# Side-chain replacements in a minibinder against a putative plant polyketide cyclase/dehydrase

The starting design was a 70-residue minibinder that met its target, a putative polyketide cyclase/dehydrase with a START-like domain from flowering plants, through three strands and a loop. All structures and binding outcomes were computed, not measured.

Target sequence: MDKQDSHHNQALLPNQCGSSHSQTIDAPLPLVWSIIRQFDNPQAHKQFIKSCTMRAGDGGTAGSIREVTVSSGLPGSSSMERLDKLDDDKHVMNFSIVGGDHKLANYSSITTLHKEDEEEEKGGSEKTVVTQSYVVDVPAGSSKEDTCLFADTIVGCNLRSLAKVTEKMAENSVHQEVLVRQMYC

Starting binder sequence: MLVFIYLKKLNLGGEIWVAIIVVFKDDSGDKELDVEVQFQKLEGSIEEVAEEVRKEYSKPENTVYVKIVN

Backbone model:
Amino acid sequence: MDKQDSHHNQALLPNQCGSSHSQTIDAPLPLVWSIIRQFDNPQAHKQFIKSCTMRAGDGGTAGSIREVTVSSGLPGSSSMERLDKLDDDKHVMNFSIVGGDHKLANYSSITTLHKEDEEEEKGGSEKTVVTQSYVVDVPAGSSKEDTCLFADTIVGCNLRSLAKVTEKMAENSVHQEVLVRQMYC
Amino acid sequence: MLVFIYLKKLNLGGEIWVAIIVVFKDDSGDKELDVEVQFQKLEGSIEEVAEEVRKEYSKPENTVYVKIVN
């Protein structure tokens, strides 16, 4: 059984919505992890973040709390979020939304990274599979279907943005290596 | 470029919002180039929102398709 599957097997209560999303990224795992692990700098990969201010901790340890302000493209203006787990050895990051004026009540997520094992020796740059799952309450007055769609859309958008940012960074690193080799020849 | 715009109403906490998903494809329609996402609180009609978004992406190089999803 894949360890990623066990991390993402979350039981849902009747008033909850949850889903799991995977994104294959054409970038090395250490690079992707270096970006997504930055609890204190979600702007490095998330599109809807206007600002991030740490209210507790530095973002490197469980119990850190960030206050995030969001752009006008999301319902609500701010979110208070707690880092629940950051495991740099296993590449696992969990966080929960603990406050804010948005429509995601008691949101919690689990993010895992692993290398894609089917790398061909001759043809492959290293690839990373990012899996993110969540559970969120469906508040009174909200439809479960609409809550799911809203959360799924945001997660998908953020994973796509992570892929874009890290793939561009990986491309730039290869480009820089080529330029350096040309200069010394 | 092909531009596919999907609008859907969402009831979130008793308020009606519009999810606007814009998918960009190459001229063949075979390759997805980008996806943009925006949410707006619905103040008027969704048809008015759809027209405003259509205008934003209407350029000679683009073929724009707009669908309101129920």

The binder's first strand lay against the target helix bearing Asp146, Leu149 and Phe150. Its second reached the target loop at Pro75, and its third ran along the helix toward Lys164. This design served as the first lead.

## Leucine 12 to aspartate

Binder Leu12 packed against target Lys103, Asp146 and Phe150. With aspartate, predicted binding was far weaker than that of the current lead, and no reliable pose emerged. A carboxylate probably suited neither the aromatic ring nor the nearby acid.

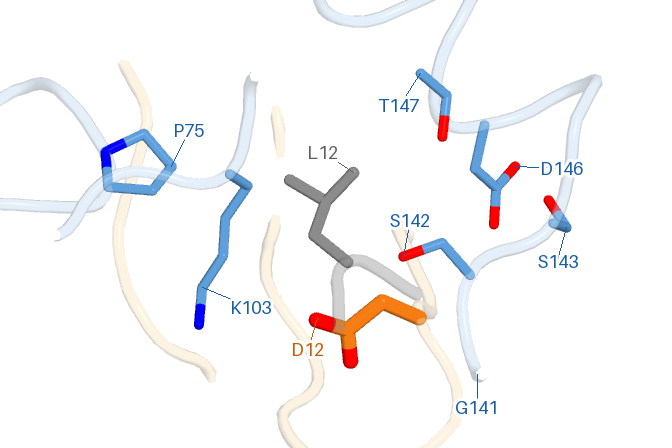
Leucine 12 to aspartate, overlaid on the earlier pose near target Lys103 and Asp146, with the old side chain gray, the new orange and target residues blue. Here and below, any dashes link polar atoms that lie close in one sampled model; the text counts only contacts that most of the models share.

## Leucine 12 to isoleucine, phenylalanine 39 to tyrosine

Alongside Leu12, this variant replaced binder Phe39, which touched target Gly73, Leu74, Pro75, Phe150 and Thr153. Predicted binding got worse. Ile12 traded target Asp146 for Pro75, Tyr39 kept most contacts, and binder Glu15 lost its salt bridge to target Lys103. Neither replacement could be singled out.

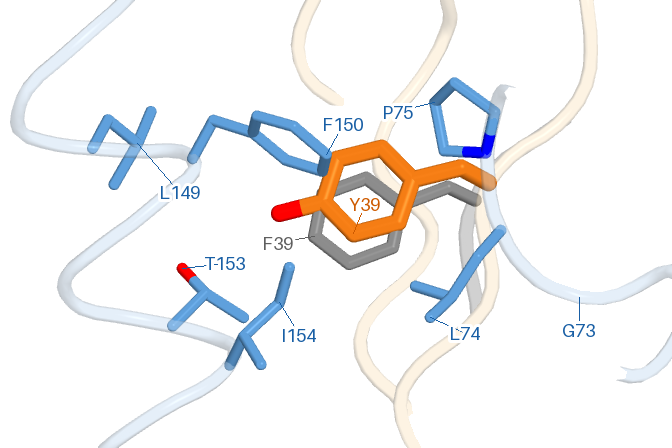
Phenylalanine 39 to tyrosine, with target Leu74, Pro75 and Phe150.

## Leucine 10 to arginine, aspartate 34 to glutamate

Binder Leu10 rested on target Asp146 and Leu149, while binder Asp34 paired with target Lys164. Modelled recognition deteriorated sharply, leaving no dependable pose. Placing a charge against Leu149 or lengthening the salt-bridging side chain could each have contributed.

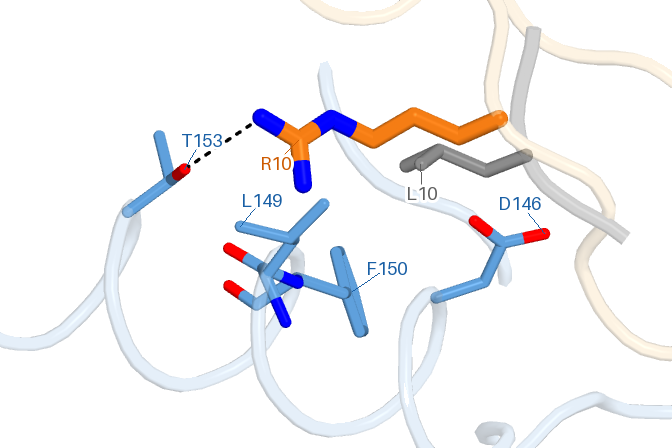
Leucine 10 to arginine, with target Asp146 and Leu149.

## Phenylalanine 39 to leucine

Binder Phe39 lay between the target's Leu74 loop and its helix. With leucine there, the current lead was predicted to be much the better binder. The variant could not be placed confidently, suggesting that a smaller, nonaromatic side chain filled this space poorly.

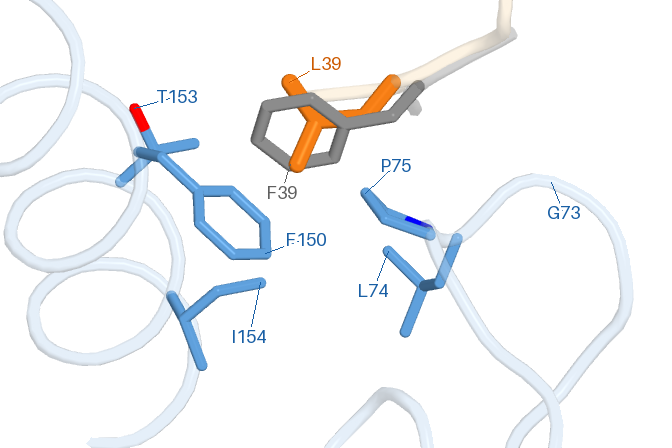
Phenylalanine 39 to leucine, with target Leu74, Phe150 and Thr153.

## Leucine 10 to tyrosine, glycine 14 to histidine

Binder Leu10 touched target Asp146 and Leu149, and binder Gly14 only grazed target Gly141. The variant ended up binding worse in the prediction. Tyr10 added target Phe150 and His14 packed on Gly141, but the Glu15 salt bridge and Phe39's backbone hydrogen bond to target Gly73 disappeared, possibly reflecting a shifted fit.

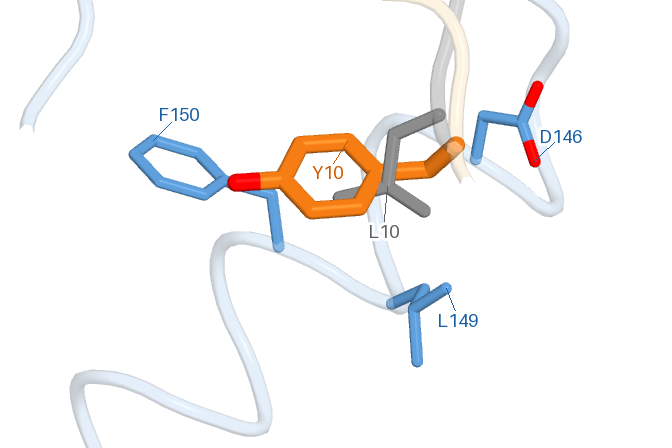
Leucine 10 to tyrosine, with target Asp146, Leu149 and Phe150.

## Tryptophan 17 to leucine, isoleucine 21 to valine

Binder Trp17 packed on target Pro75, whereas binder Ile21 had no consistent target contact. Predicted binding was stronger, and this variant became the current lead. Leu17 and Leu10 both reached target Phe150, and Phe39 exchanged target Pro75 for Ile154; Val21 still made no lasting contact. Closer hydrophobic packing may have outweighed losing the Glu15 salt bridge, although neither replacement was tested alone.

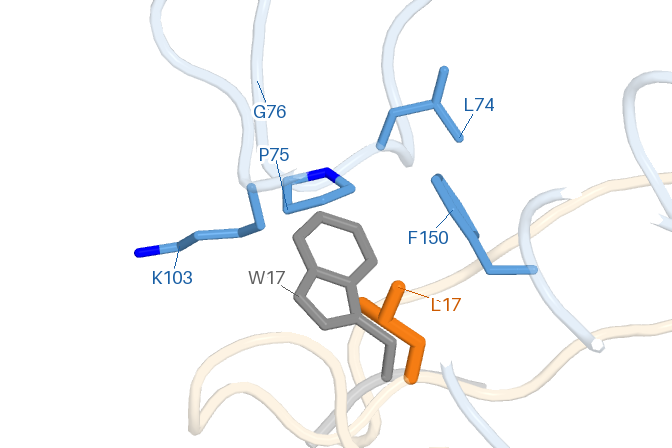
Tryptophan 17 to leucine, with target Pro75 and Phe150.

## Valine 37 to glutamine

Binder Val37 sat against target Phe48, Thr153 and Cys157. With glutamine, computed binding got much worse and no trustworthy pose remained. A longer, polar side chain probably fitted this largely nonpolar patch badly.

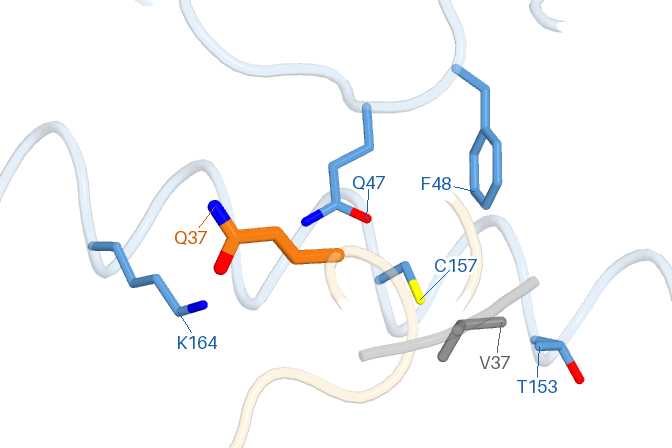
Valine 37 to glutamine, overlaid on the earlier pose near target Phe48, Thr153 and Cys157.

## Leucine 12 to valine, valine 35 to leucine

Binder Leu12 contacted target Lys103 and Phe150, and binder Val35 contacted target Arg160. Predicted recognition deteriorated. The shorter Val12 lost Lys103, and Leu35 scarcely met Arg160, so looser packing at either position was a plausible cause.

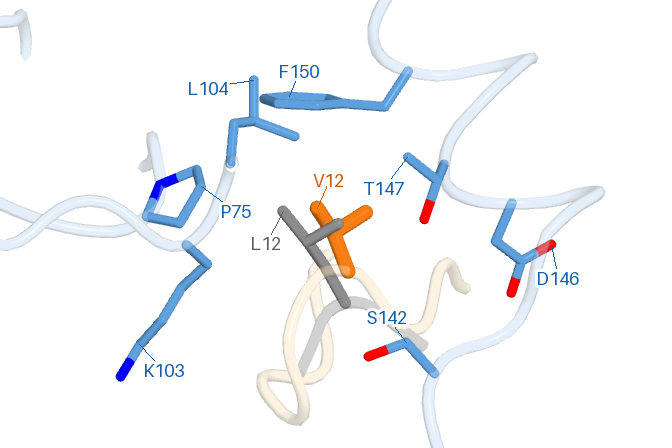
Leucine 12 to valine, with target Lys103 and Phe150.

## Leucine 10 to histidine, valine 35 to glutamine

Binder Leu10 covered target Asp146, Leu149 and Phe150, while Val35 leaned on target Arg160. The current lead was expected to outperform this variant by far. No credible pose was found, perhaps because both replacements put polar groups where hydrocarbon had packed.

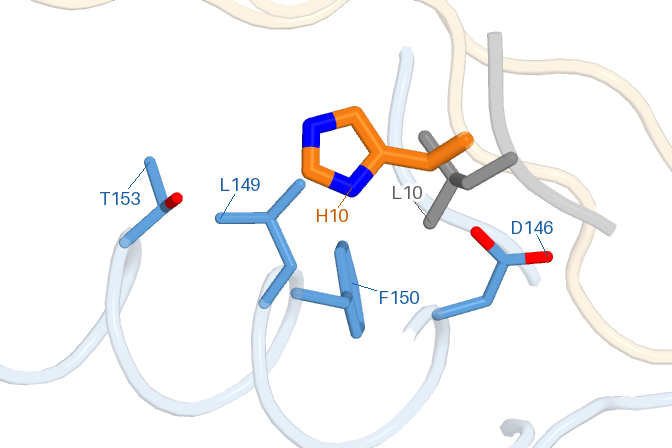
Leucine 10 to histidine, with target Leu149 and Phe150.

## Leucine 10 to phenylalanine, leucine 17 to tyrosine

Both binder leucines touched target Phe150, with Leu17 also on Pro75. The binder ended up with better predicted binding, and both replacements were carried forward. Phe10 retained its predecessor's partners, while Tyr17 kept only Pro75. Binder Leu12 gained target Pro139 and Phe39 gained target Phe48, although Val37 lost Thr153. Aromatic rings may have covered the helix and proline better, but their contributions were not separated.

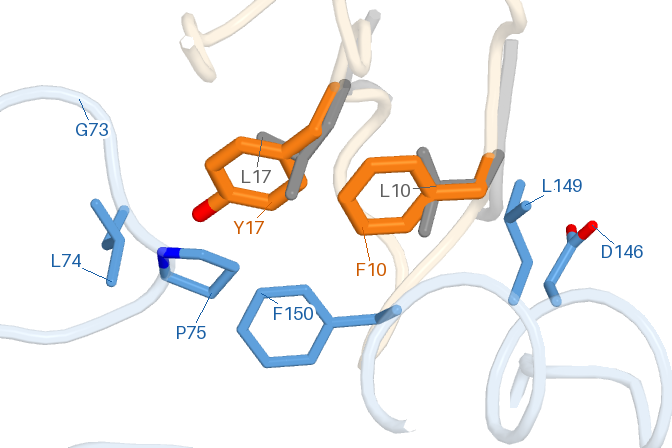
Leucine 10 to phenylalanine and leucine 17 to tyrosine, with target Pro75, Leu149 and Phe150.

## Lysine 8 to glutamate

Binder Lys8 packed on target Leu149. With glutamate, predicted binding was on par with that of the current lead, which was retained. Glu8 kept the contact, suggesting that it depended on the side chain's carbon stem more than its charge.

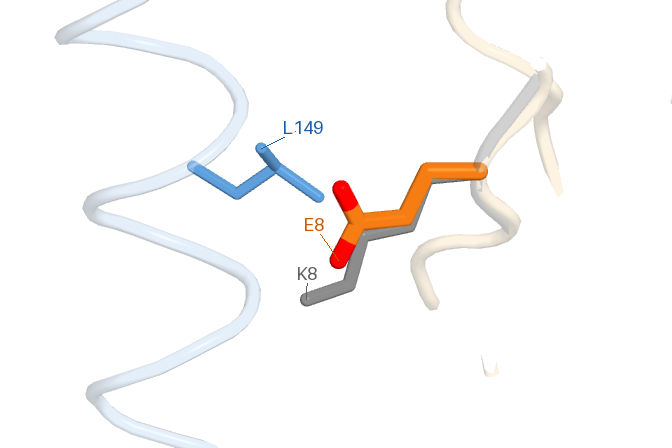
Lysine 8 to glutamate, with target Leu149.

## Leucine 12 to asparagine, glycine 13 to isoleucine

Binder Leu12 touched target Pro75, Lys103, Pro139 and Phe150, and Gly13's backbone hydrogen-bonded to target Ser142. Modelled binding got much worse. Asn12 kept only Pro75, while Ile13 picked up Lys103 and Pro139 and preserved the hydrogen bond. Lost packing on Phe150 or a stiffer binder loop may have been responsible.

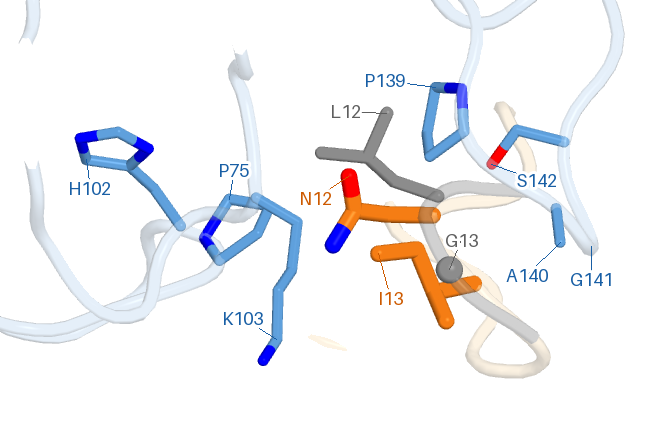
Leucine 12 to asparagine and glycine 13 to isoleucine, with target Pro75, Lys103 and Pro139.

## Asparagine 11 to serine, leucine 12 to phenylalanine

Binder Asn11 hydrogen-bonded to target Gly141, Ser142 and Asp146, next to Leu12 on target Pro75 and Phe150. Computed recognition deteriorated. Ser11 retained only the backbone bond to Asp146, whereas Phe12 added target Leu104 and Thr147. The extra packing may have crowded the site or failed to offset the lost hydrogen bonds.

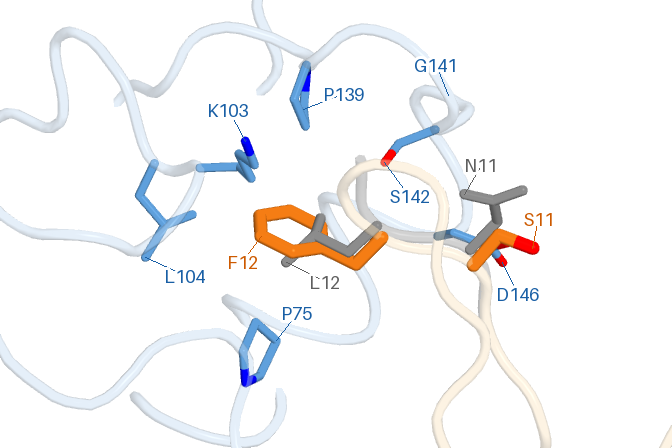
Asparagine 11 to serine and leucine 12 to phenylalanine, with target Leu104, Gly141 and Ser142.

## Tyrosine 17 to phenylalanine, phenylalanine 39 to tyrosine

Binder Tyr17 rested on target Pro75, and Phe39 sat among target Phe48, Leu74, Phe150, Thr153 and Ile154. The current lead remained by far the better predicted binder. Phe17 added Leu74 and Tyr39 kept the same partners, so contacts did not explain the drop. Burying a hydroxyl at position 39 may have been costly, consistent with the earlier Tyr39 variant.

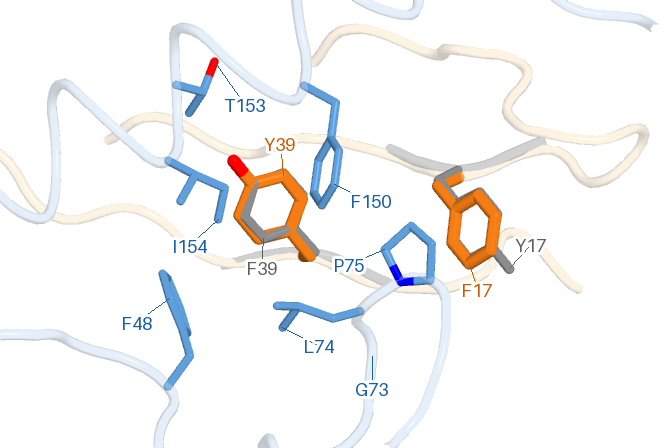
Tyrosine 17 to phenylalanine and phenylalanine 39 to tyrosine, with target Leu74, Pro75 and Phe150.

## Phenylalanine 10 to tryptophan

Binder Phe10 lay on target Asp146, Leu149 and Phe150. With tryptophan, the binder ended up binding far worse in the model. Trp10 touched the same residues, but binder Asn11 lost its hydrogen bond to target Gly141. The larger ring may have displaced the strand.

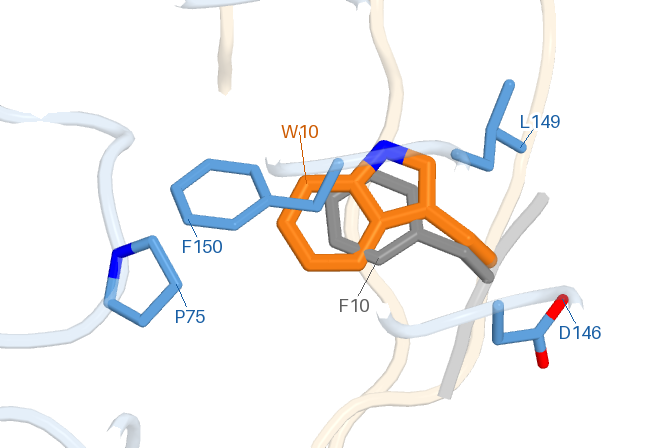
Phenylalanine 10 to tryptophan, with target Asp146, Leu149 and Phe150.

## Alanine 19 to leucine

Binder Ala19, on the second strand, made no persistent target contact. With leucine, predicted binding was stronger, and the variant became the current lead. Leu19 reached target Leu149 and Thr153, probably filling a gap against the helix.

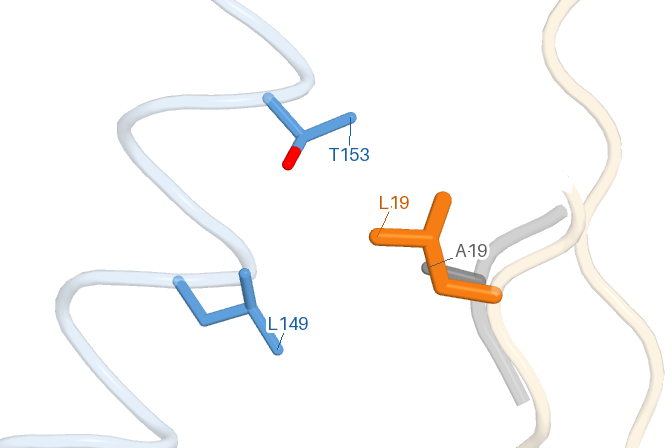
Alanine 19 to leucine, with target Leu149 and Thr153.

## Phenylalanine 10 to leucine, tyrosine 17 to tryptophan

Binder Phe10 touched target Asp146, Leu149 and Phe150, and Tyr17 touched target Pro75. With the starting residues restored, predicted binding got worse. Leu10 missed Phe150, Leu12 lost target Pro75 and Pro139, and Leu19 lost target Thr153. Trp17 added target Leu74, binder Gly14 hydrogen-bonded to target Gly141 and the Glu15 salt bridge returned, but these gains apparently did not compensate.

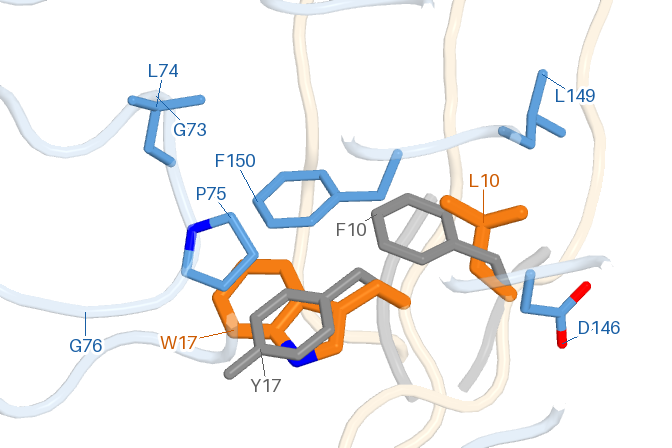
Phenylalanine 10 to leucine and tyrosine 17 to tryptophan, with target Leu74, Pro75 and Phe150.

## The final design and the target's preferences

The best design carried Phe10, Tyr17, Leu19 and Val21. It was predicted to bind far better than the starting design, with a confidently modelled interface.

Final binder sequence: MLVFIYLKKFNLGGEIYVLIVVVFKDDSGDKELDVEVQFQKLEGSIEEVAEEVRKEYSKPENTVYVKIVN

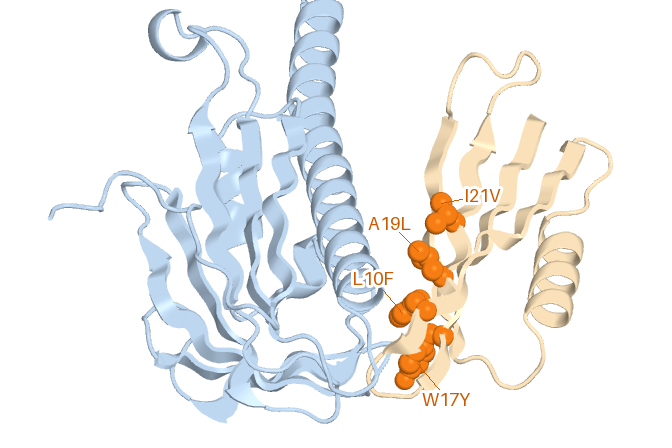
The final complex, with the target pale blue, the binder pale orange and side chains differing from the start as orange spheres.

The predictions favored well-fitted hydrophobic side chains around target Leu149, Phe150 and Thr153: phenylalanine at binder positions 10 and 39, and leucine at 12 and 19. They also favored a small nonpolar residue at 37, against target Cys157, and tyrosine at 17, on target Pro75, though the latter was judged only in combination. Polar anchors remained from binder Asn11, Gly13 and Asp34 to target Asp146, Ser142 and Lys164, respectively. Position 8 tolerated either charge, and the Glu15 salt bridge appeared dispensable.

The clearest choices to avoid were aspartate at 12, glutamine at 37, leucine at 39 and tryptophan at 10, each of which alone caused a large predicted loss. Tyrosine at 39 and polar residues at 10 were also disfavored, though only in paired replacements.